# Side-chain changes in a nanobody against UPF0248 protein V6M85_06390

Target, UPF0248 protein V6M85_06390 from Sulfolobaceae: MRIKDAINMIIWKYPDKLHDYVVIIKDRLADKGLKEIYFNEIERVDNYYLYLKGNEDIVIPLHRVLMIRRKSDNATIWKRGD

Starting nanobody, numbered sequentially along the chain: QVQLQESGGGLVQAGGSLRLSCTTSGRLSNIYIISWFRQAPGEEREFVGAIYLRSGSIDYADSVKGRFTISRDNAKNTFYLQMNSLKTEDTAVYYCAALDTGERRRRPEKHYWGQGTQVTVSS

All structures and binding effects here were computed and would need confirming by experiment.

## R105→I

For binding to the target, R105→I was predicted to be neutral. This CDR3 arginine had formed a salt bridge with target E43 and hydrogen bonds to the target backbone at L52 and I58. Isoleucine made no lasting contact, although binder D59 picked up target H63. Either that compensated or the arginine's bonds were worth little, and R105 stayed.

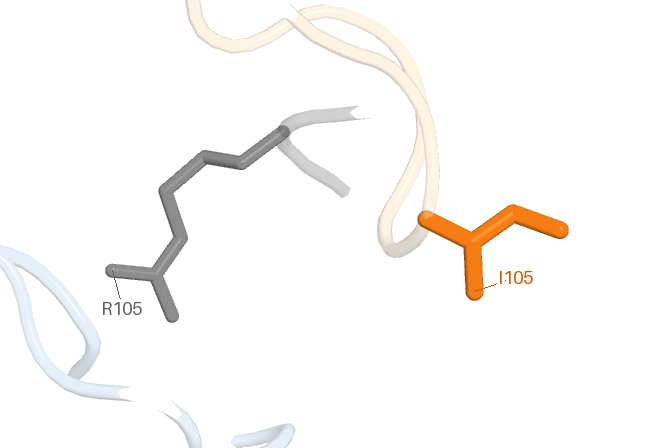
R105→I, with the old binder overlaid on the new pose, the old side chain gray and the new orange; target residues, blue elsewhere, are too distant to draw. The close-ups each come from a single predicted structure, whose polar contacts are dashed; only those that persist from model to model count as bonds in the text.

## T101→S

I'd call T101→S a predicted loser for binding the target. The CDR3 threonine had only grazed target D57 and V59, yet removing its methyl group left the mutant without a reliable pose. Those light contacts did not explain the loss.

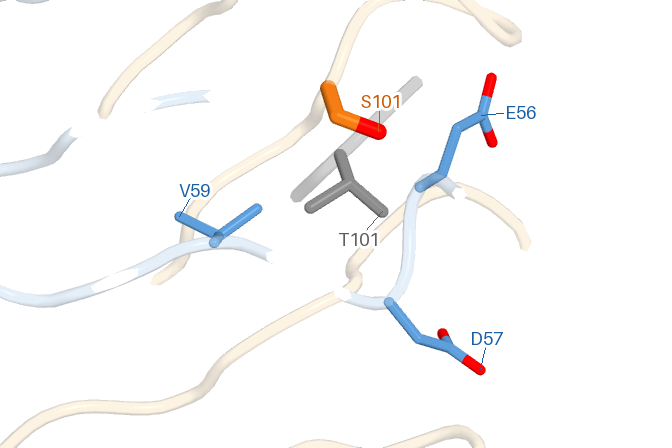
T101→S beside target E56, D57 and V59.

## T101→R

With T101→R, predicted binding went up. Where threonine had hardly reached the target, arginine formed salt bridges with target E43 and D57 and lay against Y51 and D57. Its long, positively charged side chain apparently suited an aromatic surface flanked by acids. This mutant became the parent sequence.

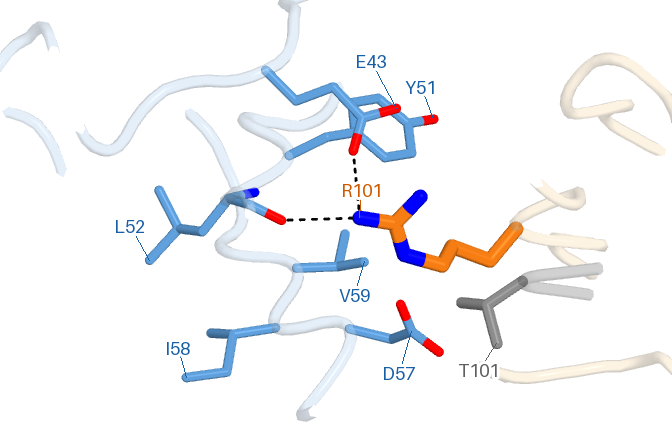
T101→R among target E43, Y51, D57 and V59.

## Y32→W/E109→N

For modelled binding, Y32→W/E109→N was strongly detrimental. In CDR1, Y32 had hydrogen-bonded to the backbone of target D57 and rested on V59. In CDR3, E109 had paired with target R44 and leaned on R44 and Y51. The mutant could not be placed with confidence, and I could not separate the bulkier ring's effect from that of the shorter asparagine.

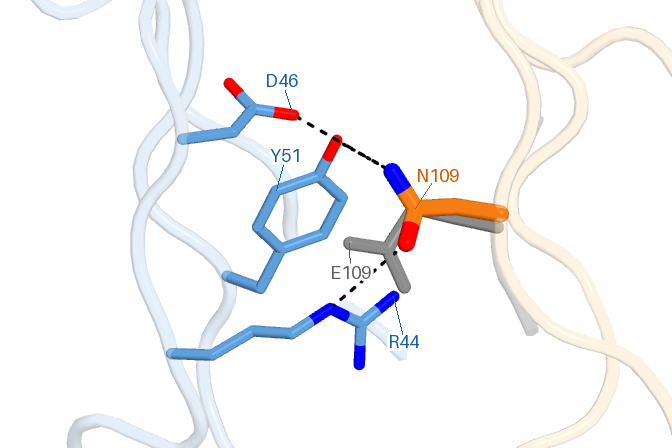
E109→N near target R44, D46 and Y51.

## S35→I

I'd call S35→I a heavy loser for predicted binding. This CDR1 serine had hydrogen-bonded to target Y49, and no convincing complex emerged with isoleucine. A branched hydrocarbon cannot supply that bond, and it may also have crowded the tyrosine.

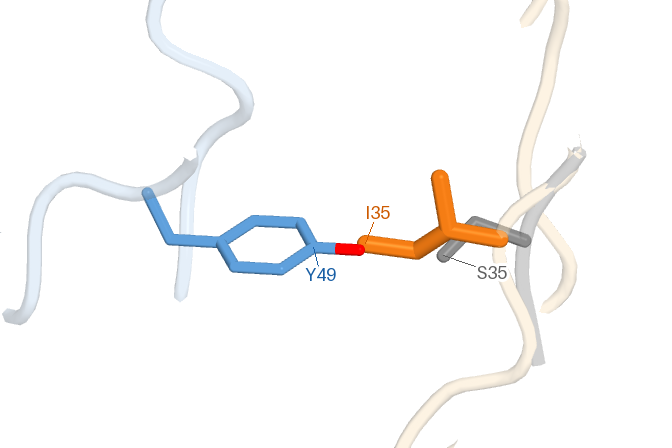
S35→I overlaid on the parent pose, with target Y49.

## Y32→T/L99→W

With Y32→T/L99→W, computed binding went down sharply. CDR3 L99 had nestled against target Y49, Y51 and V59, while binder Y32 met target D57 and V59. No dependable pose remained. Tryptophan may have been too large for the leucine's hydrophobic seat, though the threonine could have contributed.

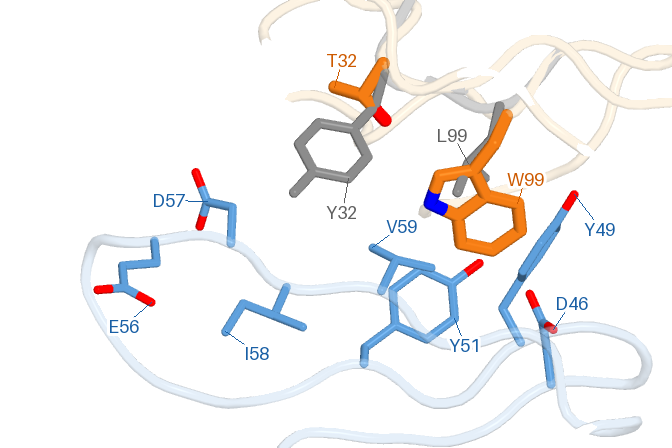
Y32→T/L99→W overlaid on the parent pose, with target Y49, Y51, D57 and V59.

## S35→Y

For binding to the target, S35→Y was predicted to be severely detrimental. Tyrosine kept a hydroxyl, but much farther from the backbone than the one that had bonded to target Y49, and the pose became uncertain. Together with isoleucine, it suggested that binder position 35 had little room to spare.

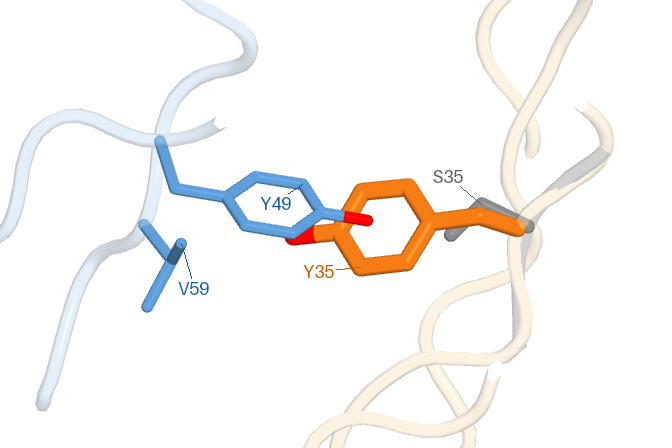
S35→Y overlaid on the parent pose, with target Y49 and V59.

## Y52→L/R104→K

I'd call Y52→L/R104→K a big loser for modelled binding. CDR2 Y52 had hydrogen-bonded to the backbone of target V59, in a strand, whereas CDR3 R104 only brushed target E43. The mutant found no credible pose. I suspected the leucine, which has no hydroxyl, more than the charge-preserving lysine, but neither was tested alone.

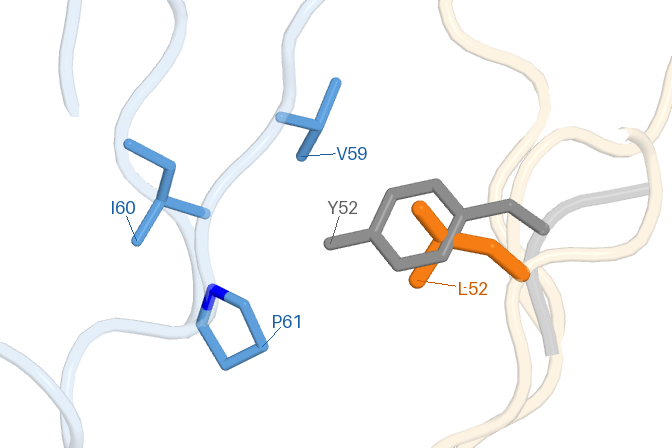
Y52→L beside target V59, I60 and P61.

## D59→Q/E109→K

With D59→Q/E109→K, predicted binding fell steeply. CDR2 D59 had formed a salt bridge with R64 on a target helix, as binder E109 had with target R44. Glutamine neutralized the first acid, and lysine reversed the charge of the second. A poorer match to those arginines may explain why no clear pose emerged, though each change's share was unknown.

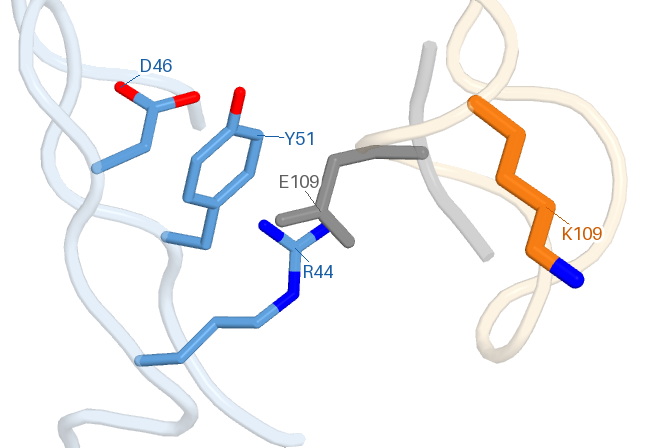
E109→K near target R44, D46 and Y51.

## R101→H

For computed binding, R101→H was detrimental. The binder's arginine had spanned target E43, Y51 and D57, and with histidine the complex was poorly defined. Being shorter and mostly uncharged, histidine was probably a weak partner for those acids.

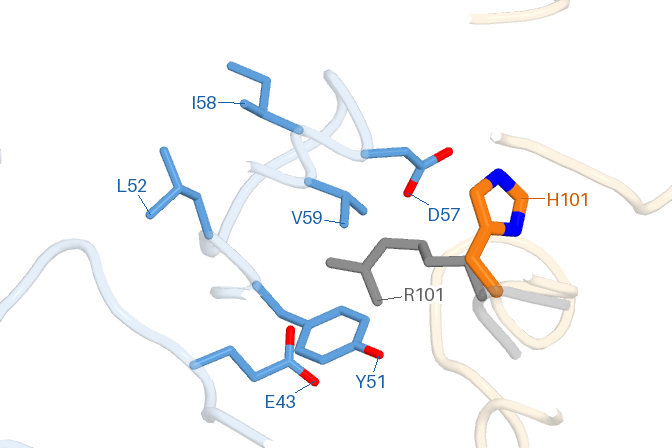
R101→H among target E43, Y51, D57 and V59.

## D59→A

I'd call D59→A a major loser for predicted binding. The binder's aspartate had lain against target R64 and paired with its charge, and alanine left no trustworthy pose. This single change showed that the side chain mattered, without distinguishing charge from hydrogen bonding or packing.

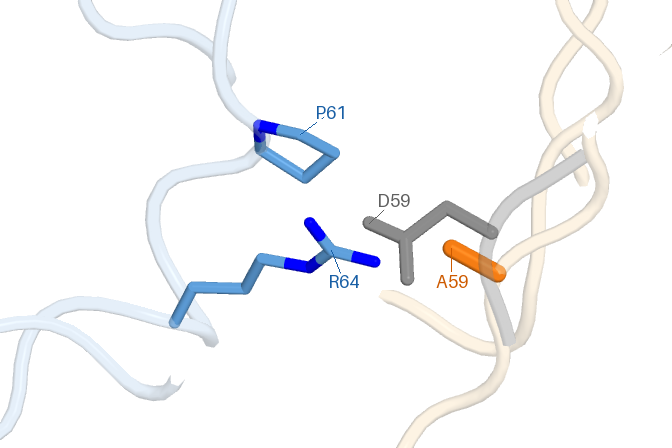
D59→A beside target P61 and R64.

## R101→G

With R101→G, modelled binding went down a long way. Glycine removed the side chain that had engaged target E43, Y51 and D57, and the nanobody had no settled placement. Extra flexibility in CDR3 may have made this costlier than histidine.

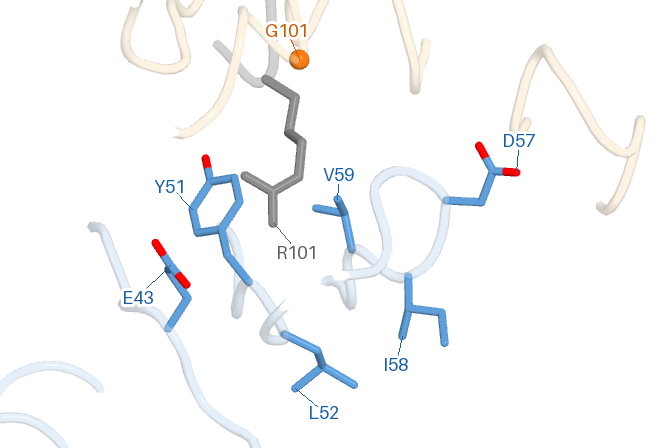
R101→G among target E43, Y51, D57 and V59.

## S35→M/E109→F

For binding to the target, S35→M/E109→F was computed to be highly detrimental. Large hydrophobic side chains replaced the binder's partners for target Y49 and R44, and no reliable complex resulted. Methionine fitted the pattern of bulk faring badly at position 35, although phenylalanine might have done its own damage.

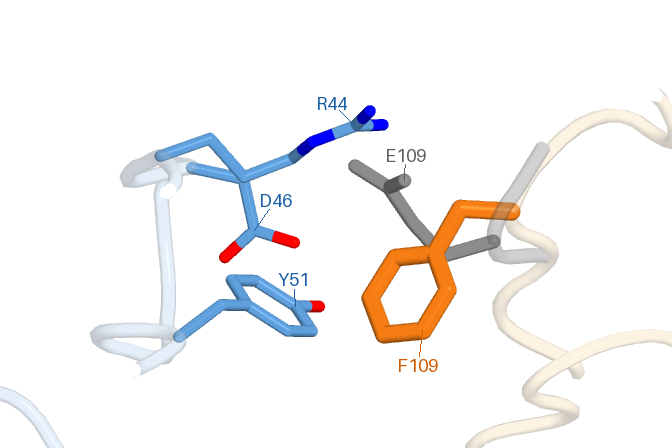
E109→F overlaid on the parent pose, with target R44, D46 and Y51.

## E109→P

I'd call E109→P a predicted winner for binding the target. Proline gave up the salt bridge to target R44 but still sat against R44 and Y51, and it removed a negative charge close to target D46. Relief of that repulsion, or a stiffer CDR3, plausibly outweighed the lost bridge.

Elsewhere, binder R101 gained a hydrogen bond to the backbone of target D57 and binder H111 settled against target Y48, while binder D59 lost its packing against target R64. This mutant became the parent sequence.

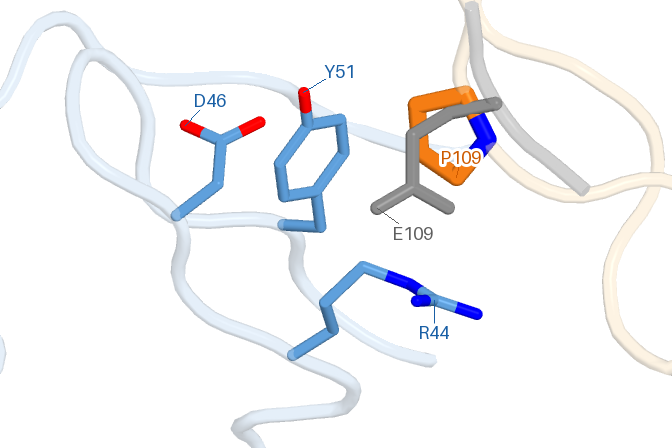
E109→P near target R44, D46 and Y51.

## Y32→V/I58→L

With Y32→V/I58→L, computed binding went up. Binder Y32 had rested on target V59, whereas valine only skimmed D57 and V59. At CDR2 position 58, either side chain scarcely reached target R28. Binder D59 now packed against target H63 and R64 but lost its salt bridge, and binder R101 lost its salt bridge and backbone hydrogen bond to target D57.

These contacts did not readily explain the gain, and neither change could be credited alone. Both were carried into the parent sequence.

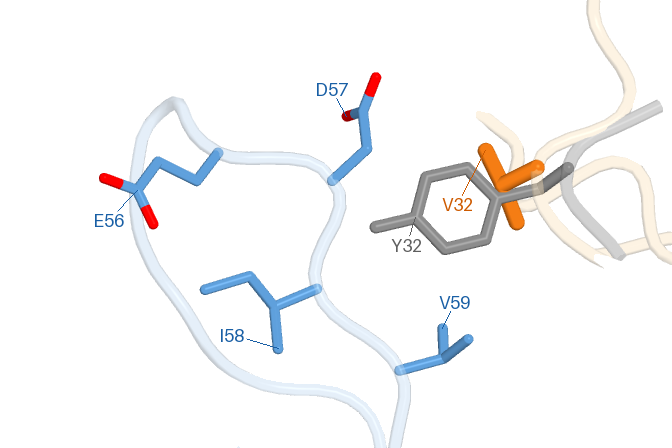
Y32→V beside target E56, D57, I58 and V59.

## L99→I

For predicted binding, L99→I was detrimental. Leucine had touched target Y49, Y51 and V59, but isoleucine kept only Y51. Branching nearer the backbone seemed to fit this patch less well. New contacts from binder V32, F37 and R54 to target V59, Y49 and E56, respectively, did not make up the difference.

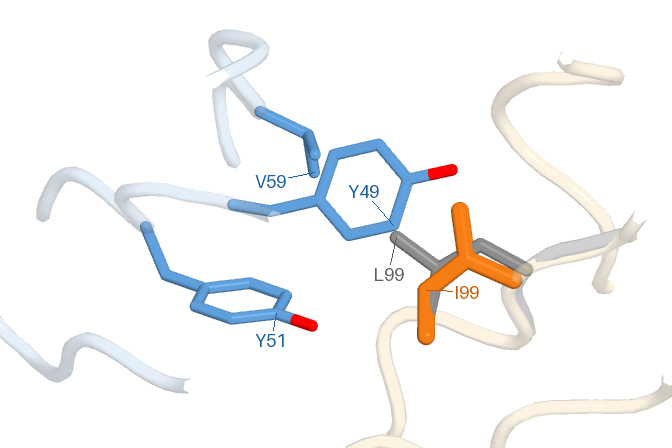
L99→I with target Y49, Y51 and V59.

## S57→Q

I'd call S57→Q neutral for modelled binding. At this CDR2 position, serine and glutamine alike made only glancing contact with target R28, so the longer side chain apparently found nothing useful to do. The parent sequence kept its serine.

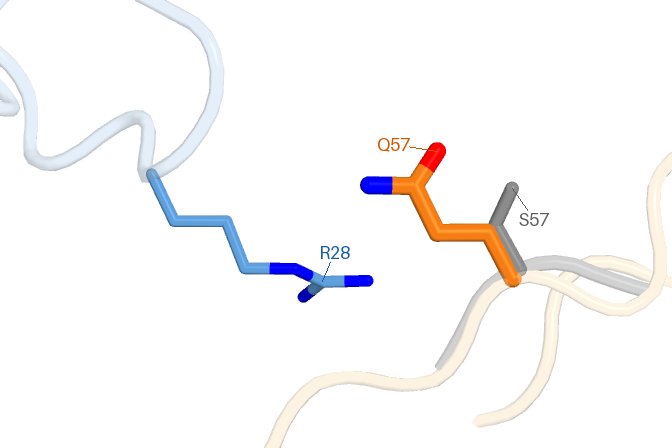
S57→Q near target R28.

## Y52→M/D59→Y

With Y52→M/D59→Y, predicted binding dropped sharply. Methionine lost the hydrogen bond to the backbone of target V59 and hardly touched that residue. The new Y59 lay against target P61 and R64 but lacked the aspartate's hydrogen bond and packing with target H63. Binder R101 regained its salt bridge to target D57, yet trading CDR2's polar contacts for bulk appeared to cost much more.

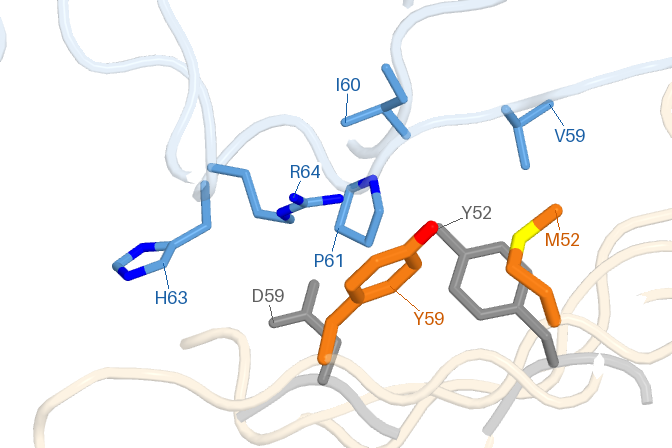
Y52→M/D59→Y with target V59, P61, H63 and R64.

## I33→R/S35→T

For binding to the target, I33→R/S35→T was predicted to be very detrimental. CDR1 I33 had covered target Y49 and V59, next to the bond from binder S35 to Y49, and the mutant had no well-defined pose. Arginine may have pushed a charge into a hydrophobic contact, or even threonine's extra methyl may have been too much.

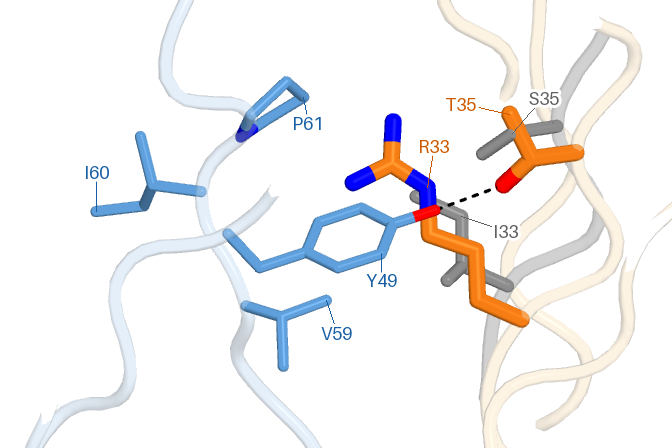
I33→R/S35→T overlaid on the parent pose, with target Y49, V59, I60 and P61.

## Y32→V/I58→L/T101→R/E109→P

The best design combined Y32→V/I58→L/T101→R/E109→P. Its predicted binding was far better than that of the starting nanobody, and its interface was modelled with confidence.

Final sequence: QVQLQESGGGLVQAGGSLRLSCTTSGRLSNIVIISWFRQAPGEEREFVGAIYLRSGSLDYADSVKGRFTISRDNAKNTFYLQMNSLKTEDTAVYYCAALDRGERRRRPPKHYWGQGTQVTVSS

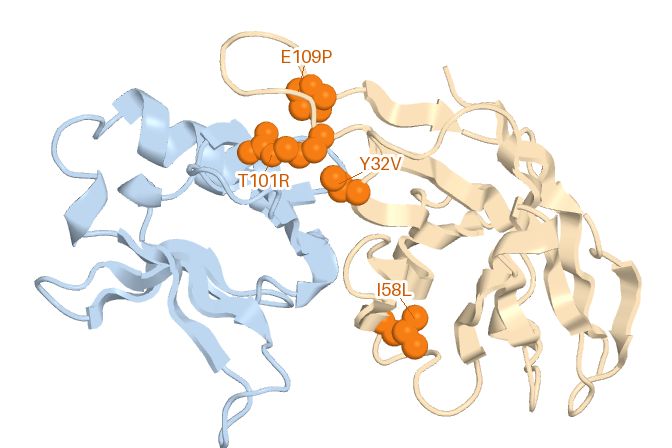
The whole final complex, with the target pale blue, the binder pale orange and the side chains that differ from the start as orange spheres.

## What this target wanted from a binder

The predictions favored a close fit around target Y49, Y51 and V59, supplied by a hydrophobic I33, a small, hydrogen-bonding S35 and leucine at binder position 99. Binder F37, H111 and W113 covered target Y48, with H111 also bonding to target D46 and Y51. Binder F47 met target P61 and H63, and binder D62 paired with target K26. Those framework residues and H111 were never varied.

In CDR3, the predictions preferred a long, positive arginine at 101, reaching target E43 and lying against Y51 and D57, and proline at 109, which packed without putting an acid near target D46. In CDR2, they favored tyrosine at 52 for the backbone of target V59 and aspartate at 59 for target H63 and R64. Binder positions 57 and 105 each tolerated the change tried, while V32 and L58 helped as a pair.

The predictions argued against bulk at binder position 35, altered branching at 99, short side chains at 101 and removal of the polar groups at 52 and 59.